Editing a nanobody against a DUF5655 domain-containing protein

The target is a DUF5655 domain-containing protein from Nitrososphaerota, possibly a single domain of it: MNRSYDDFMKEANPKVQPLMDSLRKFCFSLGSNVIEDVRMHRVVFCKSFAFRWFVDVEPQNDSVLLKIQKNRKETQTVQLGLDQDLDKTQALIREAYSSIH

The starting binder is this nanobody, with both chains numbered sequentially: EVQLQASGGGFVQPGGSLRLSCAASGATSSNYVMGWFRQAPGKEREFVSAIIVGGGDTHYYADSVKGRFTISRDNSKNTVYLQMNSLRAEDTATYYCAWFDRDDDDDGFRYWGQGTQVTVSS

Backbone model:
Amino acid sequence: MNRSYDDFMKEANPKVQPLMDSLRKFCFSLGSNVIEDVRMHRVVFCKSFAFRWFVDVEPQNDSVLLKIQKNRKETQTVQLGLDQDLDKTQALIREAYSSIH
Amino acid sequence: EVQLQASGGGFVQPGGSLRLSCAASGATSSNYVMGWFRQAPGKEREFVSAIIVGGGDTHYYADSVKGRFTISRDNSKNTVYLQMNSLRAEDTATYYCAWFDRDDDDDGFRYWGQGTQVTVSS
Repeated sequence: MNRSYDDFMKEANPKVQPLMDSLRKFCFSLGSNVIEDVRMHRVVFCKSFAFRWFVDVEPQNDSVLLKIQKNRKETQTVQLGLDQDLDKTQALIREAYSSIH
Repeated sequence: EVQLQASGGGFVQPGGSLRLSCAASGATSSNYVMGWFRQAPGKEREFVSAIIVGGGDTHYYADSVKGRFTISRDNSKNTVYLQMNSLRAEDTATYYCAWFDRDDDDDGFRYWGQGTQVTVSS
């Protein structure tokens, strides 16, 4: 079995775990068709029917770096601090999710 | 450039079994996703199963095939298999394999095989 999210997070700074967990929970709340792909240094969330990613989440030492798909050719990069309000970021992720057909 | 060859289709009666193979050539990544899709005449192509490869394997199945189909790979080859058991008439379709490199920024499955026909009929 591929690396689990829990095993992946053992190598990340514990400070970012609440933020990573919150982003993960939000991504799964978008739909039953959400797939988590845990890679070497980041977690990628995709729509299962086509395996098209909508957000790429990389824990850093005291922040989380997100790449959010704007369209097939363009991504938006967002760096989140540990106590940053997530409303705008969640709206961007939801838009990316909704734009994939 | 990755090229995919799907094979193993055929005619089978309801309740029967078939094993599909998809061989990839030109692939240089050990971190990839390989999947099976199917399309019946007049219908949209639908997801069947996928395997996420990299350090270990993760398997996904469409609800309509869970418990009947099993995706697997040969550890020594770039070949993925779909074991299809308890086949039903509604499984009749052209089955396509697809592949993408997990380390690329590509959007979805980039490479597709030409497909293999599965016909389930009494």

All structures and binding effects described here are predicted by computation, and none is measured in the laboratory.

The first mutant changes the binder's F to M at position 100, R to E at 102 and G to V at 108, all in CDR3. One would expect it to bind more weakly than the reference, the best design so far, which here is the starting nanobody. In the reference, F100 rests against target F51, R102 forms a salt bridge with target D37, and G108 only grazes the surface. The mutant cannot be placed reliably. Glutamate may be repelled by D37, but the simultaneous edits obscure the cause.

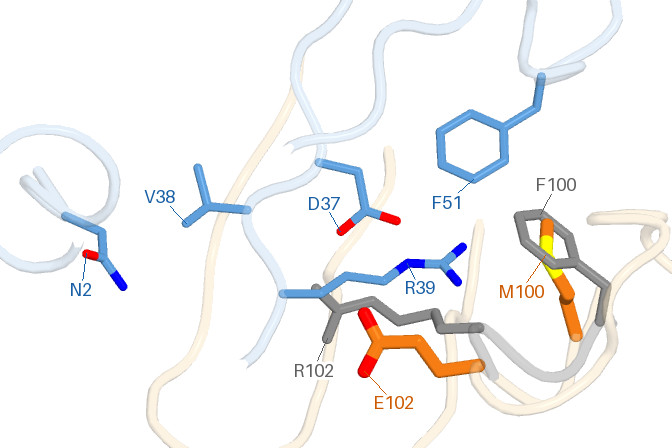
R to E at 102 and F to M at 100 are shown near target D37, R39 and F51, with old side chains gray, new ones orange and target residues blue. Throughout, dashed lines are the polar contacts of just the one model drawn; the discussion ignores those that don't recur across predictions.

Changing D to G at position 103, in CDR3, leaves predicted affinity about level. Neither residue touches the target steadily. The pose shifts: binder D104 gains salt bridges to target R39 and R42, while binder F47 and F109 lose contact with target F49 and F51, respectively. Gains and losses may cancel, and the reference stays.

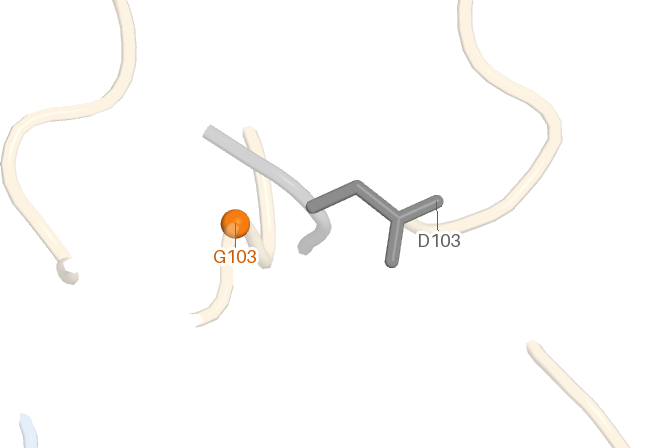
D to G at 103 is shown with the old binder laid onto the new pose and no target residue close enough to draw.

With R to Y at position 102, D to E at 107 and F to L at 109, predicted binding is weaker than the reference's. No dependable pose emerges. Tyrosine cannot make the salt bridge to target D37, glutamate lengthens the side chain that paired with target R52 and R72, and leucine removes a ring from beside target F51. Any of these could contribute.

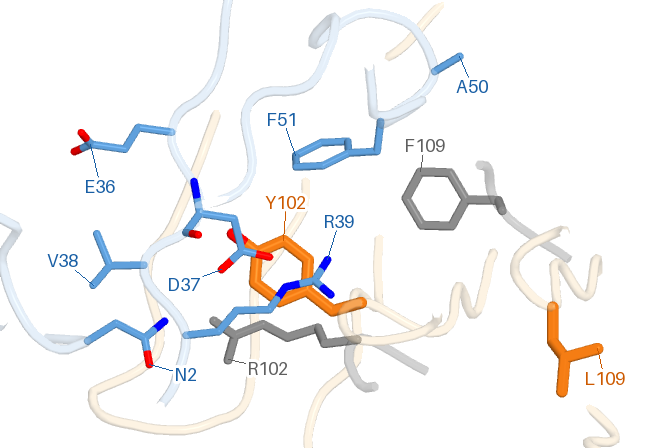
R to Y at 102 and F to L at 109 are laid onto the earlier pose near target D37, R39 and F51.

The mutant with only F to L at position 100 is predicted to bind more strongly, and it becomes the reference. Leucine keeps the contact with target F51. In the binder's framework, Y60 gains a contact with target F49, while F47 loses its contact with F51. A smaller hydrophobic side chain may let the surfaces settle together more comfortably.

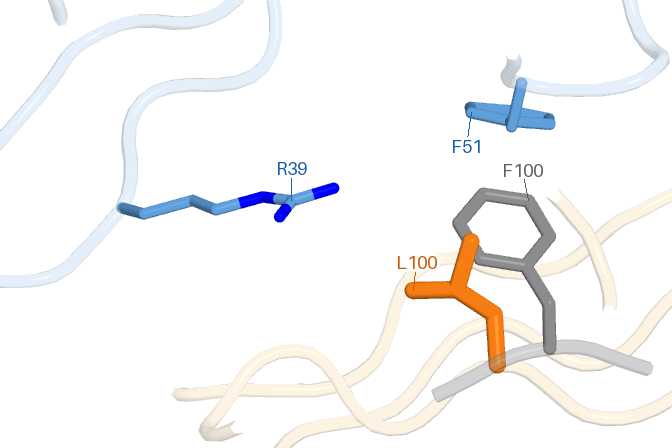
F to L at 100 is shown with target R39 and F51.

For R to I at position 102, predicted binding falls sharply. The reference arginine bridges to target D37 and hydrogen bonds to the backbone of target V38. Isoleucine's side chain can do neither, and the mutant has no reliable pose. These bonds appear to outweigh the cost of placing arginine near the positively charged target R39.

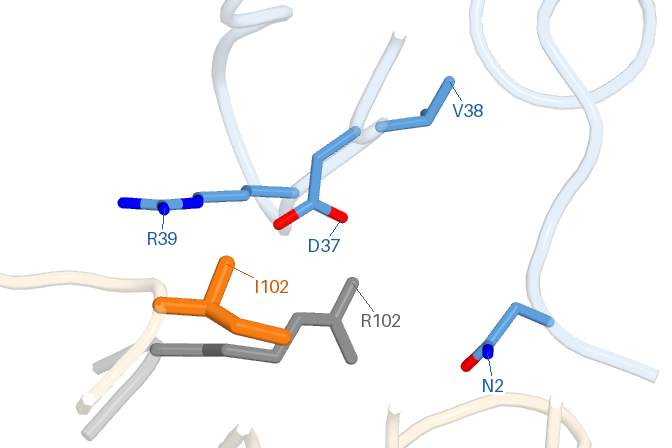
R to I at 102 is laid onto the earlier pose beside target D37, V38 and R39.

Changing I to F at position 52 and T to K at 58, in CDR2, along with F to Y at 109, would be expected to loosen binding. In the reference, binder I52 and F109 touch target F51, and T58 hydrogen bonds to target N2. The larger replacements may crowd these sites, but the mutant's placement is too uncertain to tell.

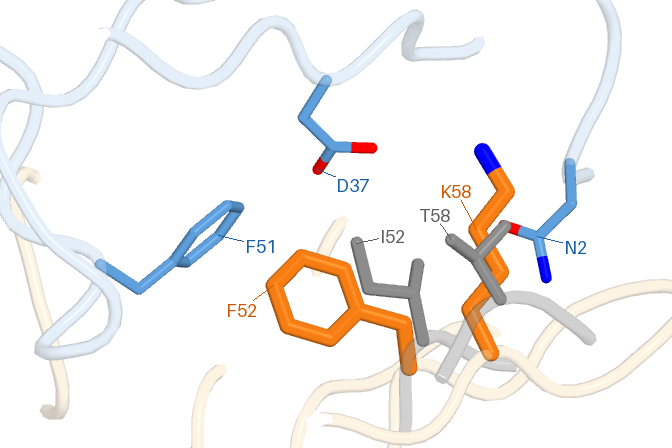
I to F at 52 and T to K at 58 are shown near target N2, D37 and F51.

The edit R to K at position 102 brings predicted affinity down. Lysine preserves the positive charge, yet the model finds no convincing pose. Charge alone therefore seems insufficient. Arginine's flat guanidinium group offers more hydrogen bond donors and probably suits the job of engaging target D37 and the V38 backbone together.

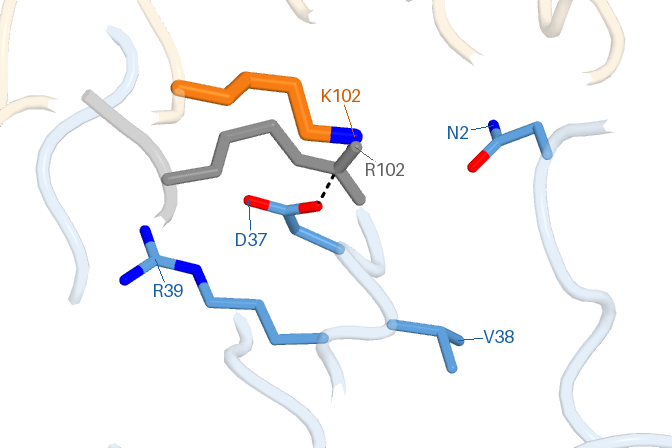
R to K at 102 is shown beside target D37, V38 and R39.

Against the reference, a mutant with V to D at position 33 in CDR1, plus A to Y at 50 and G to A at 54 in CDR2, is predicted to be much weaker. Binder V33 and A50 both lie against target F51, while G54 brushes target N2. Putting a charge and a bulky ring at that hydrophobic contact plausibly disrupts it, although no trustworthy pose is available.

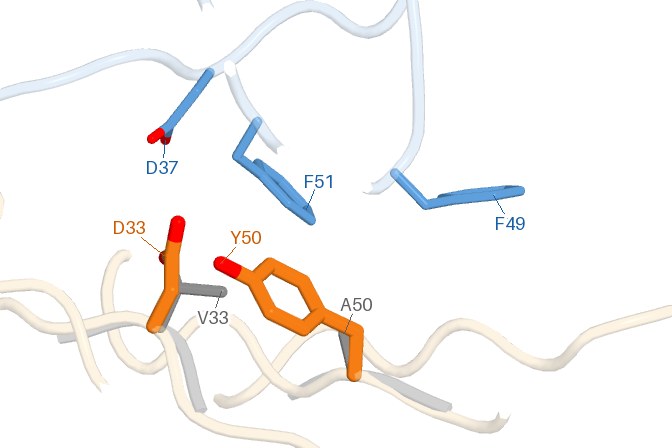
A to Y at 50 and V to D at 33 are laid onto the earlier pose near target D37, F49 and F51.

The mutant with D to M at position 57, L to F at 100 and R to W at 102 binds far less strongly in the prediction, and its position is unresolved. Binder D57, in CDR2, has little contact to lose. The other edits undo the favorable leucine and remove the arginine paired with target D37, so the result agrees with the single edits at those positions.

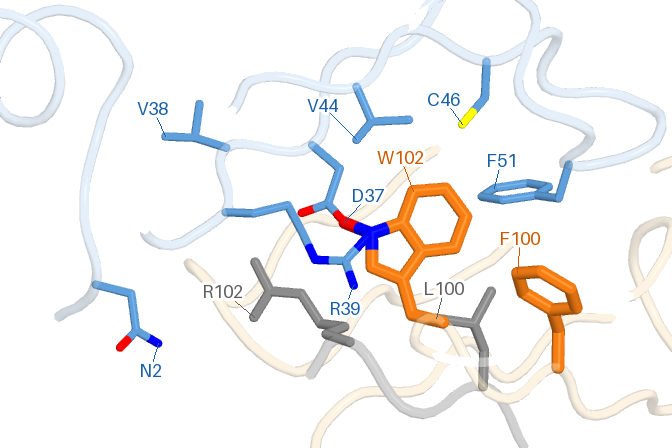
R to W at 102 and L to F at 100 are shown near target D37, R39 and F51.

For T to I at position 58, D to S at 105 and D to F at 106, predicted binding moves upward, and this mutant becomes the reference. Binder I58 trades a hydrogen bond to target N2 for close packing against it. The backbone of S105 now hydrogen bonds to target W53, which F106 only skims. Binder R102 gains a bond to N2, and D107 engages target R72 more fully. This comparison cannot divide the credit among the edits.

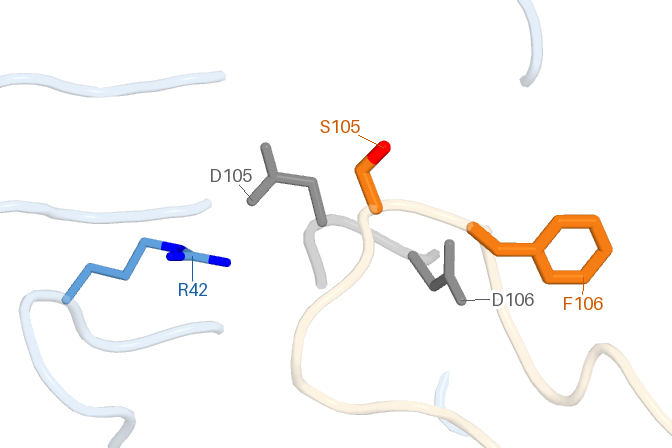
D to F at 106 and D to S at 105 are shown with target R42.

One would expect V to T at position 33, G to L at 55 and G to S at 108 together to weaken binding. Binder T33 still touches target F51, L55 in CDR2 reaches target M1, and S108 makes only glancing contact with target W53. The pose shifts, bringing binder F47 and A50 against F51 but drawing L100 away, and R102 loses its bond to target N2. With both gains and losses, the contacts offer no clear explanation.

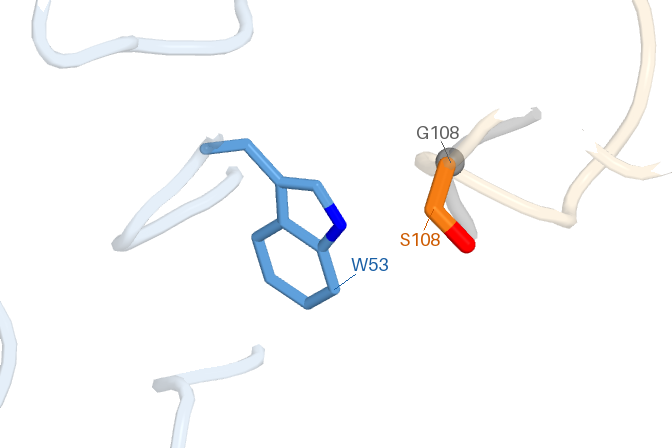
G to S at 108 is shown near target W53, with the old binder laid onto the new pose.

With G to D at position 55, F to D at 106 and D to G at 107, predicted affinity drops steeply and no credible pose remains. Binder G55 and F106 scarcely meet the target, whereas D107 forms salt bridges with target R52 and R72 and hydrogen bonds with target W53 and Q69. Losing that carboxylate is the likeliest cause, though it is not tested alone.

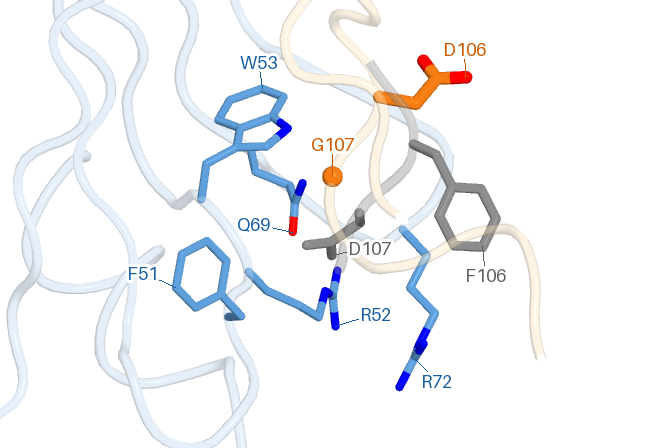
D to G at 107 and F to D at 106 are shown near target R52, W53, Q69 and R72.

Reverting I to T at position 58 gives weaker predicted binding than the reference. Threonine recovers its hydrogen bond to target N2, but the bond between binder S105 and target W53 disappears. This isolates a benefit of isoleucine in this background. An exposed hydrogen bond competes with water and may be worth less than nonpolar packing.

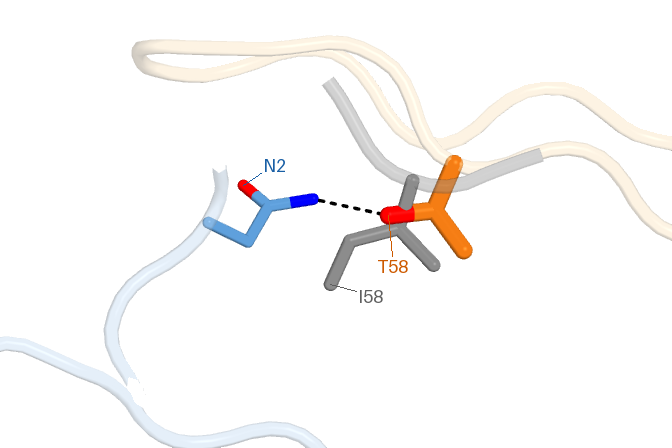
I to T at 58 is shown beside target N2.

A mutant carrying D to T at position 57, L to W at 100 and S to M at 105 is predicted to bind much less strongly. It cannot be positioned with confidence. Binder D57 is peripheral, and S105 bonds to target W53 through its backbone. Tryptophan may be too large for leucine's place against target F51, consistent with leucine outperforming phenylalanine.

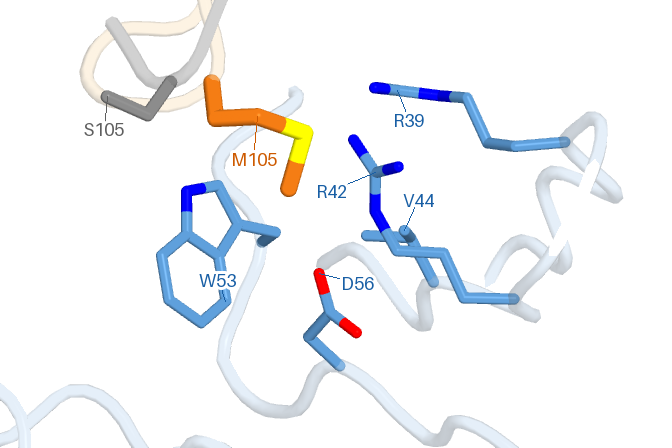
S to M at 105 is shown near target R39, R42 and W53.

For N to L at position 31 in CDR1, R to G at 102 and F to H at 106, the predicted direction is steeply downward, with no settled pose. Binder N31 and F106 touch the target only lightly. Glycine removes the side chain that links target N2, D37 and V38, which probably accounts for much of the loss.

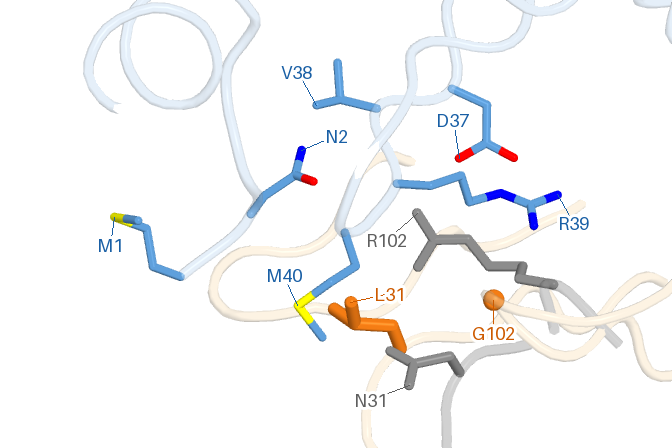
R to G at 102 and N to L at 31 are shown near target M1, N2, D37 and V38.

The mutant with G to L at position 54, S to M at 105 and F to Y at 109 would be expected to bind far more weakly. Each new side chain finds a partner on the target: L54 touches N2, M105 lies against W53, and Y109 hydrogen bonds to the F49 backbone. However, binder I52 and R102 lose their bonds to target N2, and position 109 loses contact with target F51. The new contacts seem to displace more valuable ones.

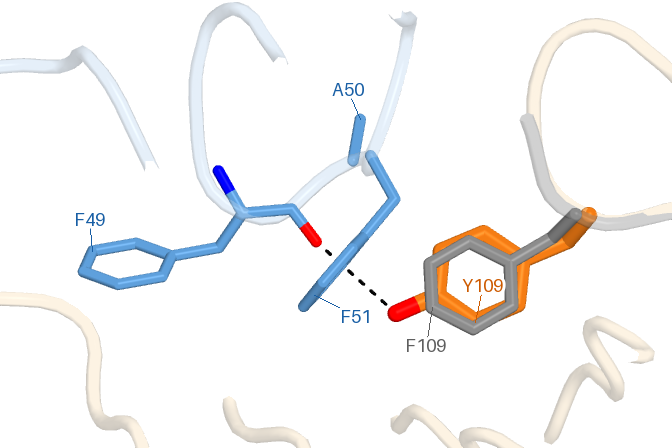
F to Y at 109 is shown with target F49, A50 and F51.

Changing R to W at position 102, S to V at 105 and D to V at 107 sends predicted affinity far down. Hydrophobic residues replace both the arginine paired with target D37 and the aspartate paired with target R52 and R72. The lack of a reliable pose fits a need for complementary charges in CDR3.

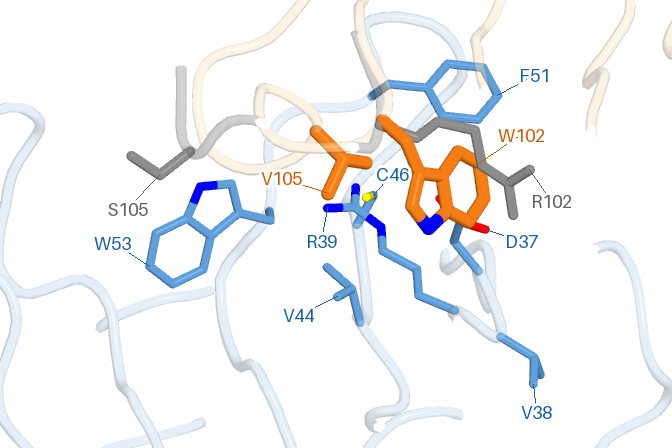
R to W at 102 and S to V at 105 are laid onto the earlier pose near target D37, R39 and W53.

Compared with the reference, S to D at position 105, F to D at 106 and G to D at 108 give stronger predicted binding, and the mutant becomes the reference. The pose shifts. The backbones of the restored D105 and D106 hydrogen bond to target R42, while D108 forms a salt bridge with target R52 and rests against W53. Binder F47 and A50 move onto target F51 as L100 leaves it. An acidic loop plausibly suits these arginines, although no edit is isolated.

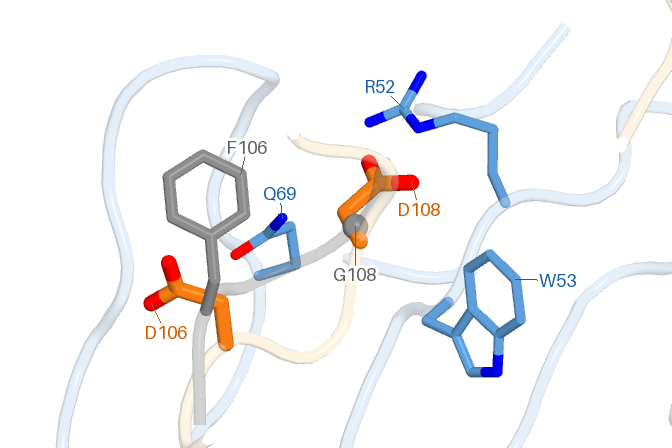
G to D at 108 and F to D at 106 are shown near target R52, W53 and Q69, with the old binder laid onto the new pose.

This mutant is the best overall and is predicted to bind far better than the start, with moderate confidence in its modelled interface. It retains T to I at position 58, F to L at 100 and G to D at 108. Its sequence is: EVQLQASGGGFVQPGGSLRLSCAASGATSSNYVMGWFRQAPGKEREFVSAIIVGGGDIHYYADSVKGRFTISRDNSKNTVYLQMNSLRAEDTATYYCAWLDRDDDDDDFRYWGQGTQVTVSS

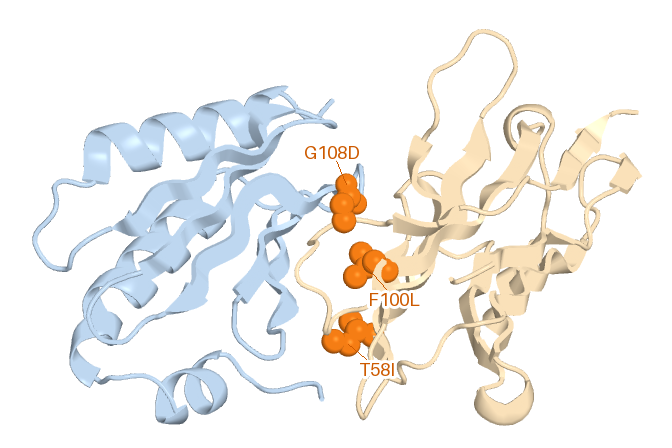
The final complex shows the target in pale blue, the binder in pale orange and the side chains that differ from the start as orange spheres.

The predictions favor a hydrophobic surface around target F51, supplied by binder V33, F47, A50, Y60 and F109. At position 100, which ends up against target W53, they prefer leucine to phenylalanine. At 58 they prefer isoleucine to threonine, although its contact with target N2 does not persist in the final pose.

They also favor well-placed charges. The clearest requirement is arginine at binder position 102, facing target D37, N2 and the V38 backbone; every mutant replacing it fares worse, even with lysine. An acidic CDR3 suits the target's basic patch, with binder D107 finally paired with target R42 and D108 with target R52. Binder G54 and G56 meet target N2 through their backbones.

The edits to avoid, on these predictions, are replacing R102, removing the charge at 107, and adding bulk or charge to the binder residues around target F51. The last two cautions rest mostly on combined edits and are less certain.